User: The target is a relaxase/mobilization nuclease domain-containing protein from an unclassified Pleurocapsa, possibly just one domain of it.

Target sequence: MIGKITTGSCFRGLVDYLLDSNKMPQIVDTNLAGGDRNTMTWELNTCASQRPSTKKPVKHISVGFAPNDGELNSETIEEIAIAIIGELGYDNNQYLVVRHDRVDPKHDRNHEHDHFHILINMINLEGKG

Starting minibinder, 85 residues: MKIDAKKISELVKKAKKVKKLADGAREIQVDKDIKLFVFGSSTIRKPPRYIIFVYNKDKKLLGIADYVLPSNISAKELIEALKKL

Here is the predicted structure of the unmutated complex.
């Protein structure tokens, strides 16, 4: 199991990437209220606007599985994602967990691996970063 | 900044107009000074979660609230549920 953490400034870009229909996205879990990419982005941006001094409120965690990890079901992916969120200290933050059916497009030249992604808003509903 | 349930209920009880927006959100005009935006969906999360943004007349965000509300409710039922918070 291999993880990568990045930060960024654009929720729209990450939401559009995660929910791109060409990647066969499966939402594993979320605490967002929005039902589509537009309302999710609106919700995330509005929450982050409470702390404009935080220029990079977007946290993206990409988790890949080696072939020997076996087949993972959505319940297992949810448990792993929630554990990661808690360990990083984001228990009270907005998140979106998405599984892509076959491939992380940036890394699949020769292999087919299951990947899941965690979007975290580093600004919580109280406005803390 | 979080706004508690009692305050949301008070604001919704004063509502003058409720308008359905294109994205499925609802705009609630409380009075000349206060406007709410409410949206949520049961298509992704069960039970449904709703988020409420409270703005003043100058479009400044005054606060945010979120709630788990009954699924499959109409806009009118949503307004009545918010009054009972």
């Amino acid at each position: 199991m291999i993880g990568k953490i990045t930060t960024g400034s654009c929720f729209r870009g990450l939401v559009d990437y995660l929910l791109d229909s060409n990647k066969m996205p499966q939402i594993v879990d979320t605490n967002l209220a929005g039902g589509d990419r537009n309302t999710m982005t609106w919700e995330l941006n509005t929450c982050a606007s409470q702390r404009p001094s935080t220029k990079k409120p977007v946290k993206h965690i990409s988790v890949g599985f080696a072939p020997n990890d076996g087949e993972l079901n959505s319940e297992t992916i949810e448990e792993i994602a929630i554990a990661i969120i808690g360990e990083l200290g984001y228990d009270n933050n907005q998140y979106l967990v998405v599984r892509h059916d076959r491939v992380d497009p940036k890394h699949d030249r020769n292999h087919e691996h299951d990947h899941f992604h965690i979007l975290i808003n580093m600004i919580n509903l109280e406005g803390k970063g | 900044m979080k706004i508690d349930a009692k305050k949301i209920s008070e604001l919704v009880k004063k509502a003058k107009k409720v308008k359905k927006l294109a994205d499925g959100a609802r705009e609630i005009q409380v009075d000349k000074d206060i406007k709410l935006f409410v949206f949520g969906s049961s298509t992704i999360r069960k039970p449904p979660r709703y988020i409420i943004f409270v703005y003043n007349k100058d479009k400044k965000l005054l606060g945010i609230a979120d709630y788990v509300l009954p699924s499959n409710i109409s806009a009118k039922e949503l307004i009545e549920a918010l009054k009972k918070l």

How does this design sit on the target?

Reply: Its strands lie against a target helix, with binder F37, F39, F53 and I64 covering target T39, W42, E43, T46, C47 and Q50. Binder loop residues S41, R45 and R49 hydrogen-bond to the target backbone at A33, T30 and N31, respectively. All structures and binding outcomes here come from computation, not from experiments. Each step mutates the current lead, the best design so far.

User: Binder F39 rests against target G34, T39, W42 and E43. What would you expect F39→K to do to binding?

Reply: Probably weaken it greatly, so the starting design stays. The variant has no reliable pose. A charged, flexible lysine likely makes a poor substitute for a ring lying against the target's tryptophan.

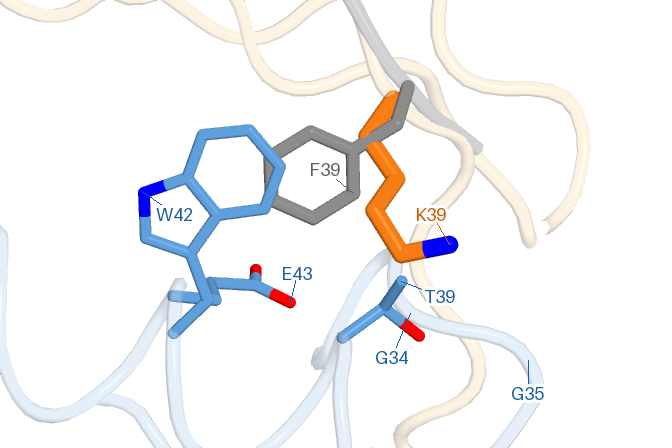
F39→K overlaid on the lead's pose, with the old side chain gray, the new one orange, and target G34, T39, W42 and E43 blue. In every panel, a dashed line is a polar contact in that particular model; the description keeps to bonds found in a majority of the models.

User: Binder D23 touches target T39, and binder D66 touches target L125. Does D23→T/D66→L compromise binding?

Reply: Yes, severely in the prediction, and the binder's placement becomes uncertain. Leucine might seem a natural partner for target L125, but two negative charges disappear together, and neither mutation can be blamed alone.

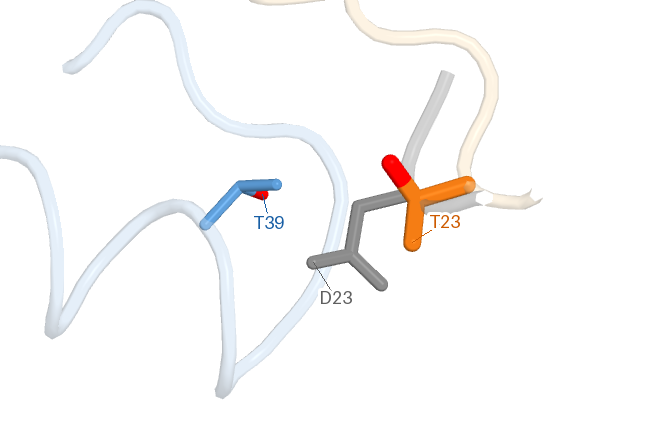
D23→T overlaid on the lead's pose, beside target T39.

User: Binder L61, in a loop, leans on target T46. Is the L61→N variant a stronger or weaker binder than the current lead?

Reply: Much weaker, as modelled, with no dependable pose. In this arrangement, a polar amide probably cannot replace leucine's nonpolar contact with the threonine.

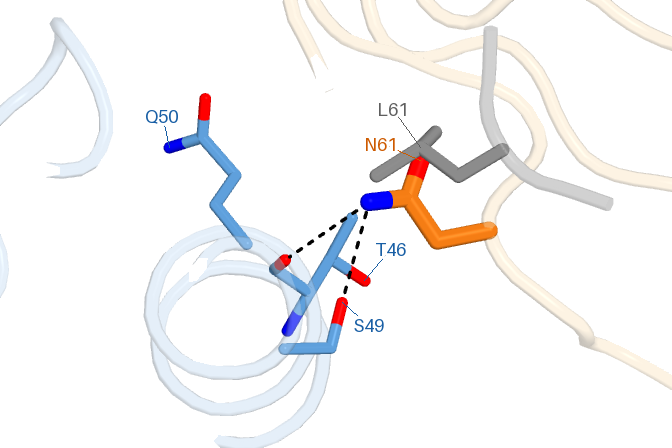
L61→N near target T46, S49 and Q50.

User: Does the design bind better with L61→I, which puts a different hydrophobic residue beside target T46?

Reply: No, it is predicted to bind far worse, and its position is unresolved. Isoleucine branches closer to the backbone than leucine, which suggests that shape matters here.

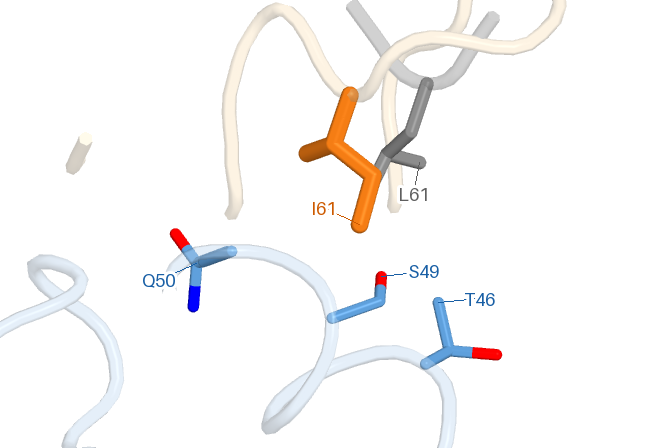
L61→I near target T46, S49 and Q50.

User: Binder R45 and R49 hydrogen-bond to the backbone of target T30 and N31. How should R45→K/R49→H rank against the current lead?

Reply: Far below it in predicted binding, with no trustworthy pose. Both replacements lack arginine's reach and its forked set of hydrogen-bond donors, though either could account for the loss.

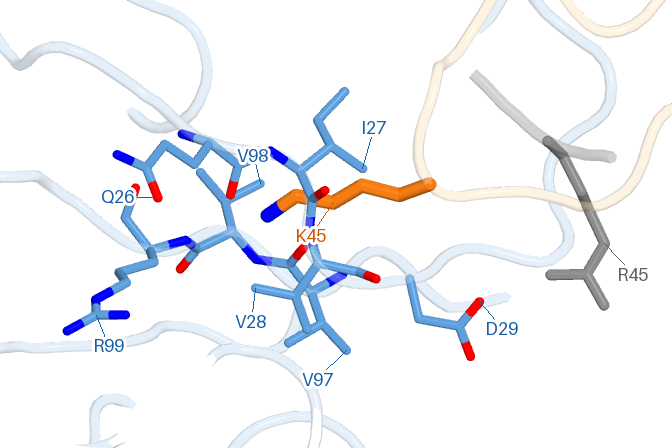
R45→K overlaid on the lead's pose, with target I27, V28, D29 and V97.

User: Binder K2 touches target E126, while binder R49 engages target N31. What should K2→E/R49→K do to binding?

Reply: Probably weaken it sharply. No clear placement emerges. The new glutamate may repel target E126, or the lysine may miss the backbone hydrogen bond.

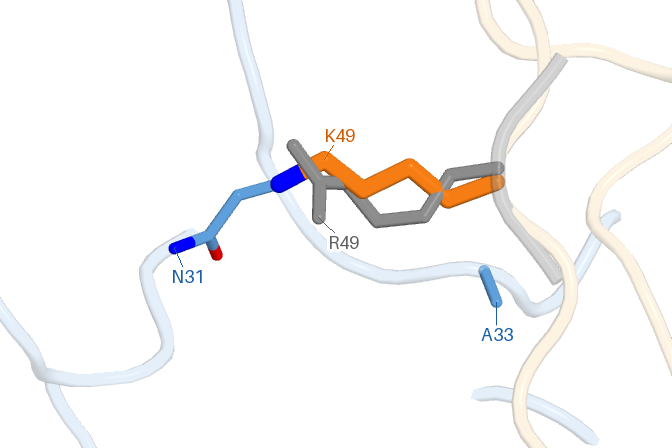
R49→K overlaid on the lead's pose, beside target N31 and A33.

User: Binder F37 and F39 share a strand, and both contact target W42. Does F37→L/F39→M compromise binding?

Reply: Yes, the computed loss is large, and the pose is uncertain. Both positions remain hydrophobic, so a flat ring may be needed at one or both.

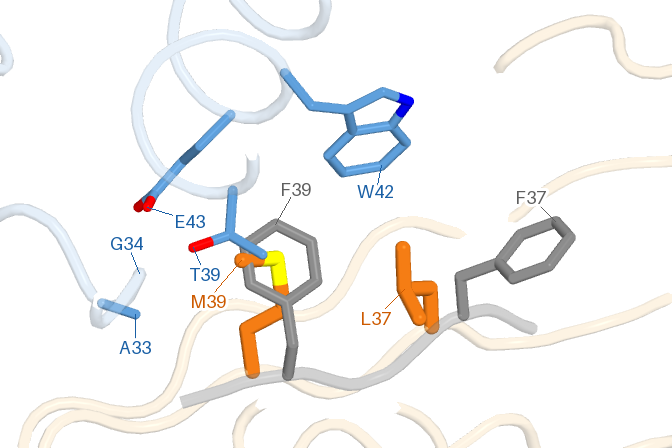
F37→L/F39→M near target A33, T39, W42 and E43.

User: Binder T43 grazes target G35 from a loop, and binder D66 meets target L125 from a strand. Is T43→I/D66→E stronger or weaker?

Reply: Weaker, by prediction. Both side chains grow and could crowd their surroundings, but without a reliable pose the contacts offer no explanation.

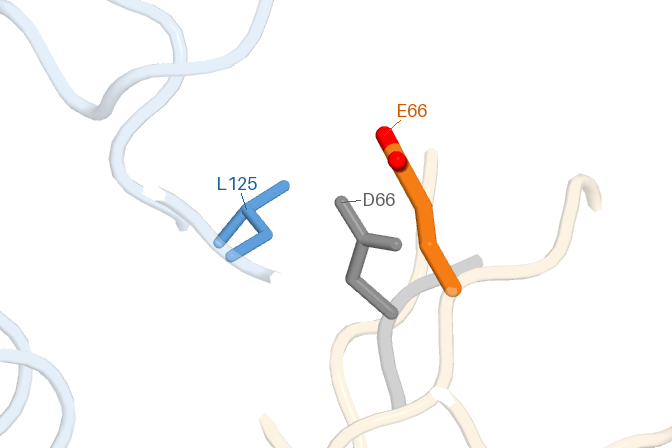
D66→E beside target L125.

User: Does the design bind better with F37→H, changing only a ring that rests on target W42?

Reply: No, it is expected to bind worse, and it cannot be placed with confidence. Histidine's smaller, more polar ring may cover the tryptophan less well.

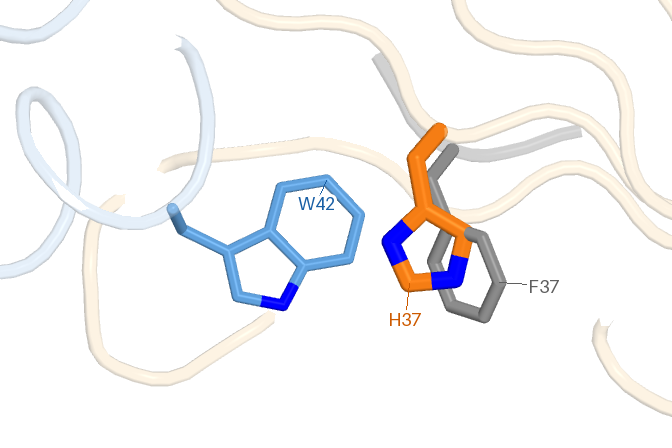
F37→H beside target W42.

User: Binder F53 reaches from a strand to target W42, E43 and T46. Where should F53→M rank?

Reply: Far below the current lead in the predictions. There is no dependable pose, and the old contacts alone do not establish why methionine fares so poorly.

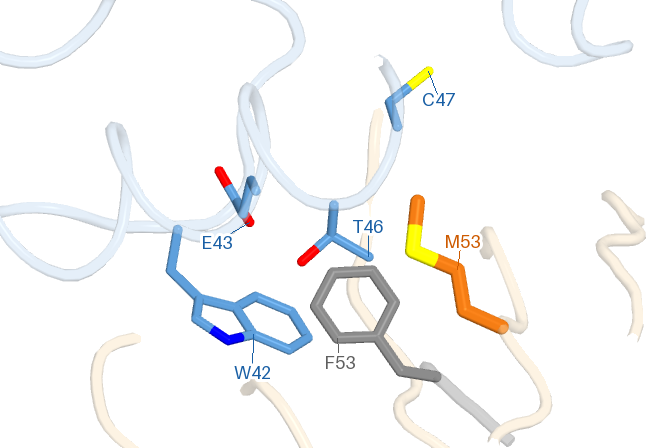
F53→M among target W42, E43, T46 and C47.

User: Binder M1 has a backbone hydrogen bond with target Q50, and binder T43 brushes target G35. What do you expect from M1→Y/T43→V?

Reply: Probably weaker binding, with an uncertain placement. This step adds a ring at the terminus and removes a loop hydroxyl, and their effects cannot be separated.

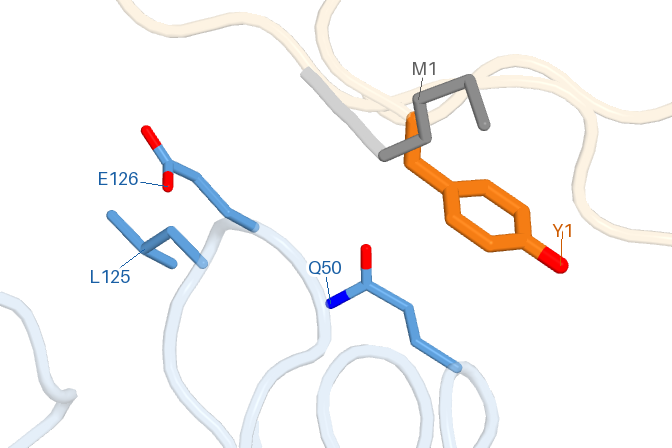
M1→Y near target Q50, L125 and E126.

User: Binder R45 contacts target T30 and N31, and binder L61 contacts target T46. Does R45→M/L61→M compromise binding?

Reply: Yes, heavily, according to the prediction, which gives no firm pose. Methionine cannot donate arginine's side-chain hydrogen bonds or copy leucine's branched shape, so either mutation could be responsible.

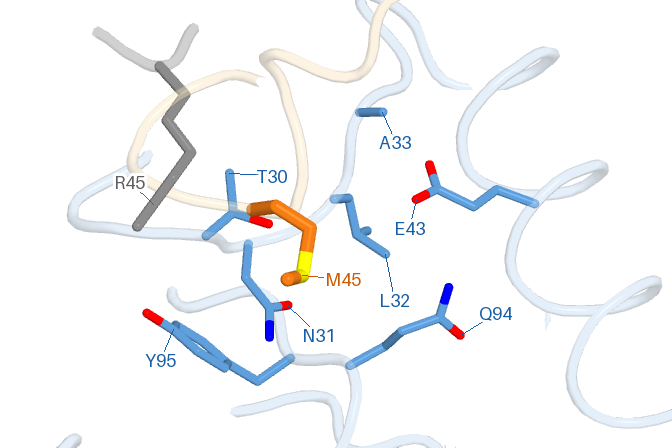
R45→M overlaid on the lead's pose, with target T30, N31, Q94 and Y95.

User: Binder R49 bonds to the backbone of target N31. Is R49→M alone stronger or weaker than the current lead?

Reply: Much weaker, as computed, and its position is unclear. Methionine keeps a long chain, so the arginine's charged, hydrogen-bonding tip is probably what matters.

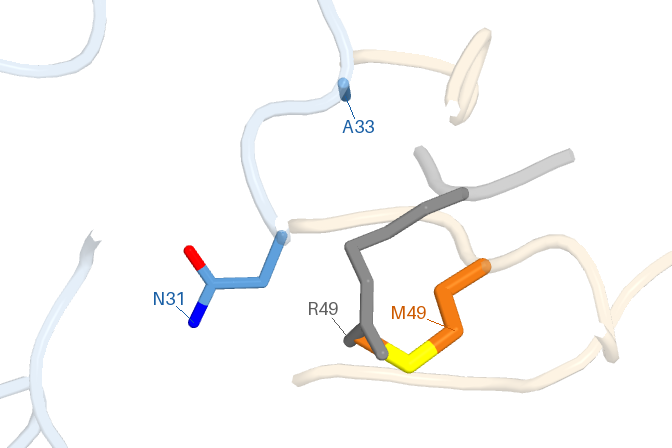
R49→M beside target N31 and A33.

User: Binder I64 lies against target C47 and Q50. Does the design bind better with R49→I/I64→N, which also changes the partner of target N31?

Reply: No, predicted binding is far worse, with no credible pose, and the starting design remains the current lead. Losing the arginine could be enough, so the effect of a polar residue at binder position 64 is unknown.

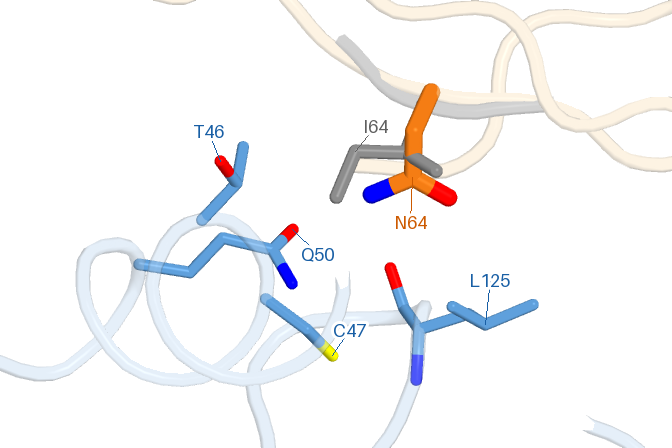
I64→N overlaid on the lead's pose, near target T46, C47, Q50 and L125.

User: Binder F37 touches target W42, and binder S41 pairs backbone to backbone with target A33. How should F37→Y/S41→P rank?

Reply: Above the current lead in predicted binding, so both mutations are carried forward. Binder Y37 keeps the contact with target W42, and binder L21 now joins it there. Binder P41 only grazes target A33, without the hydrogen bond. Tyrosine preserves a six-membered ring and proline may stiffen the loop usefully, but neither can take the credit alone.

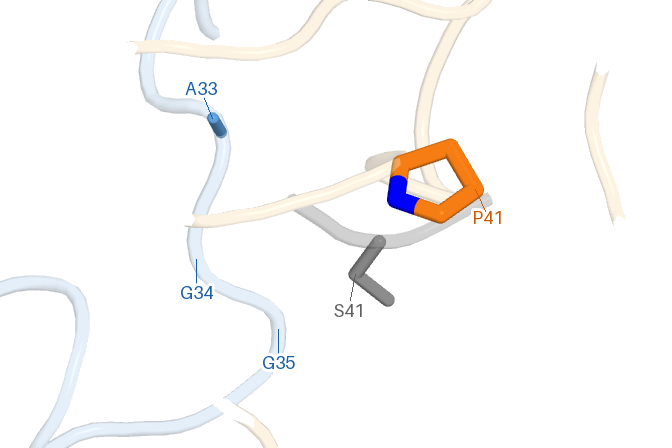
S41→P beside target A33, G34 and G35.

User: In this new lead, binder F53 rests on target E43 and T46. What would you expect F53→E to do?

Reply: Probably strengthen binding greatly, making this variant the current lead. Binder E53 only brushes target T46 and Q94, but the pose shifts. Binder L21 and G24 gain backbone hydrogen bonds with target W42 and T39, respectively, and binder A22 meets target N38. Binder M1 loses its hold on target Q50 and E126.

The gain likely comes from this reseating, since the glutamate itself touches so little. Removing the ring may not suffice, as methionine fared badly, although that was in the starting design.

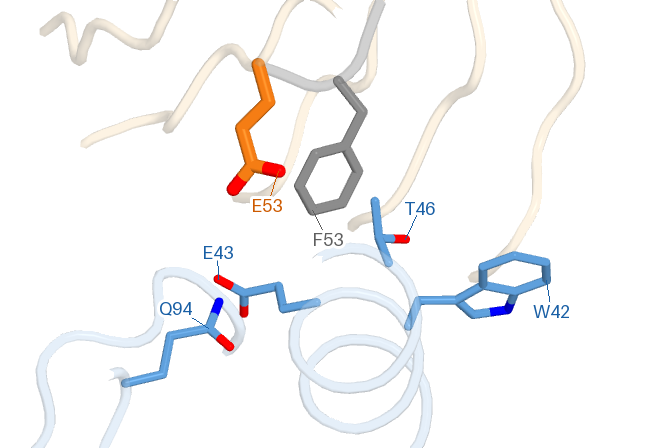
F53→E near target W42, E43, T46 and Q94.

User: Binder D23 now lightly touches target D36 and T39, as binder E53 does target T46 and Q94. Does D23→E/E53→F compromise binding?

Reply: Yes, by a large predicted margin, so neither mutation is kept. Binder E23 has no lasting contact, and binder F53 returns to target E43 and T46. The pose shifts, restoring the contacts of binder M1, K2 and Y37 with target Q50, E126 and W42, respectively. The hydrogen bonds of binder L21 and G24 vanish, along with the A22 contact. This reversal suggests that the phenylalanine favors the earlier seating.

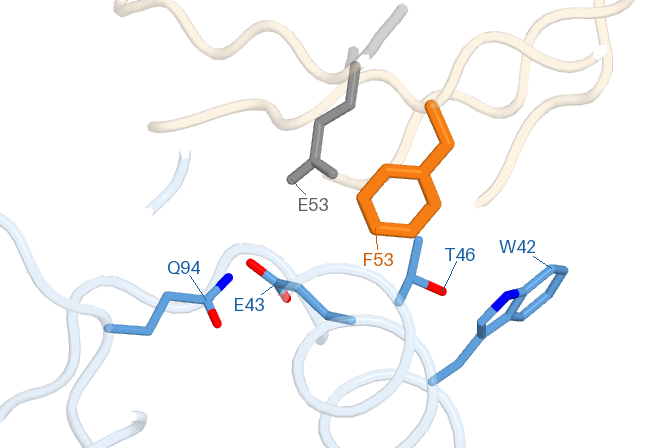
E53→F near target W42, E43, T46 and Q94.

User: In the current lead, binder L61 has a backbone hydrogen bond with target Q50. Is L61→F stronger or weaker?

Reply: Much weaker in the prediction, with no reliable placement. A backbone bond does not require leucine, but a bulky ring may crowd the loop away from the target.

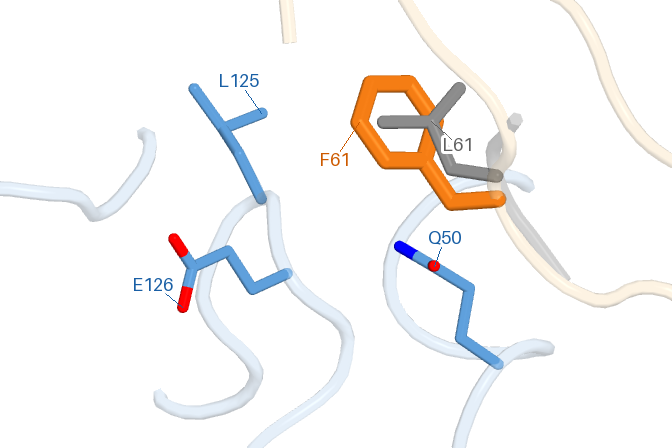
L61→F overlaid on the lead's pose, near target Q50, L125 and E126.

User: Binder D23 skims target D36 and T39, and binder L61 bonds to target Q50. Does the design bind better with D23→E/L61→N?

Reply: No, about the same as modelled, so the current lead stays. Binder E23 keeps the light contacts, and binder N61 keeps the backbone bond. Asparagine was costly in the starting design, where leucine leaned on target T46. It is probably tolerated now because the position works through its backbone, although the two mutations could offset each other.

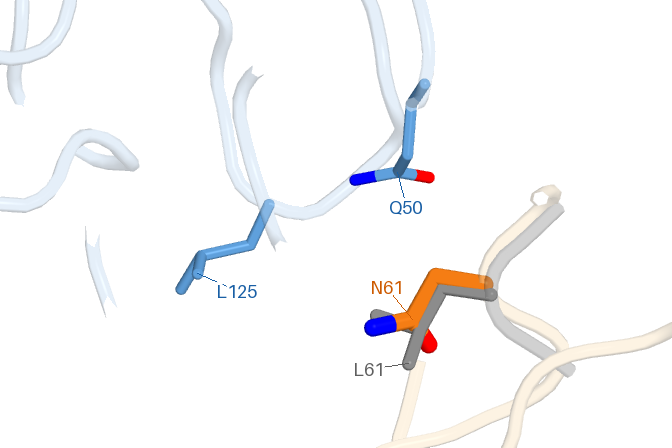
L61→N beside target Q50 and L125.

User: Which design is best overall?

Reply: The one carrying F37→Y/S41→P/F53→E, which has a confidently modelled interface and is predicted to bind far better than the start.

Final sequence: MKIDAKKISELVKKAKKVKKLADGAREIQVDKDIKLYVFGPSTIRKPPRYIIEVYNKDKKLLGIADYVLPSNISAKELIEALKKL

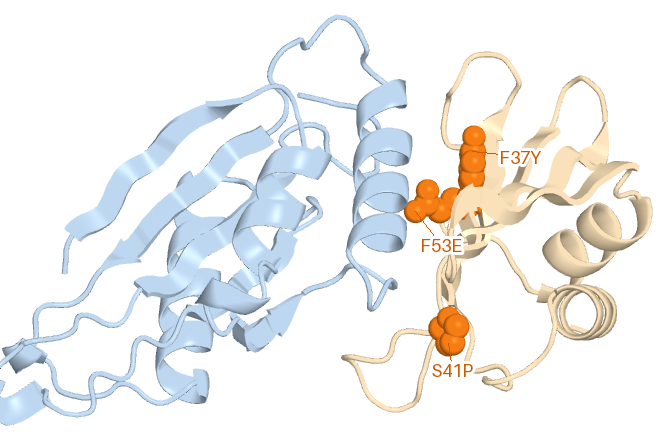
The final complex, with the target pale blue, the binder pale orange and the side chains that differ from the start as orange spheres.

User: What does this target want from a binder?

Reply: The predictions favor aromatic cover for the target helix, with binder F39 on target W42 and E43, binder Y37 on target T46, and binder Y55 on target T46 and Q50. Binder position 53 is the exception, where glutamate is favored over phenylalanine. It appears to allow a seating in which binder L21, G24 and L61 make backbone hydrogen bonds along that helix.

Beside the helix, they favor long hydrogen-bond donors and nonpolar contacts. Binder R45 forms a salt bridge with target D29 and hydrogen-bonds to target Y95 and the T30 backbone. Binder S42 pairs with the backbone of target A33. Binder I44 covers target I27 and T30, while binder I51 and I64 meet target A33 and L125, respectively. These roles rest on the modelled structure, since none was tested alone.

In the binder, the predictions argue against lysine at 39, histidine at 37, methionine at 53, and isoleucine or phenylalanine at 61. They also favor keeping R49, although it is not among the final design's main contacts. Most of those warnings come from the starting pose, and position 61 suggests that a side chain's suitability can change once the binder moves.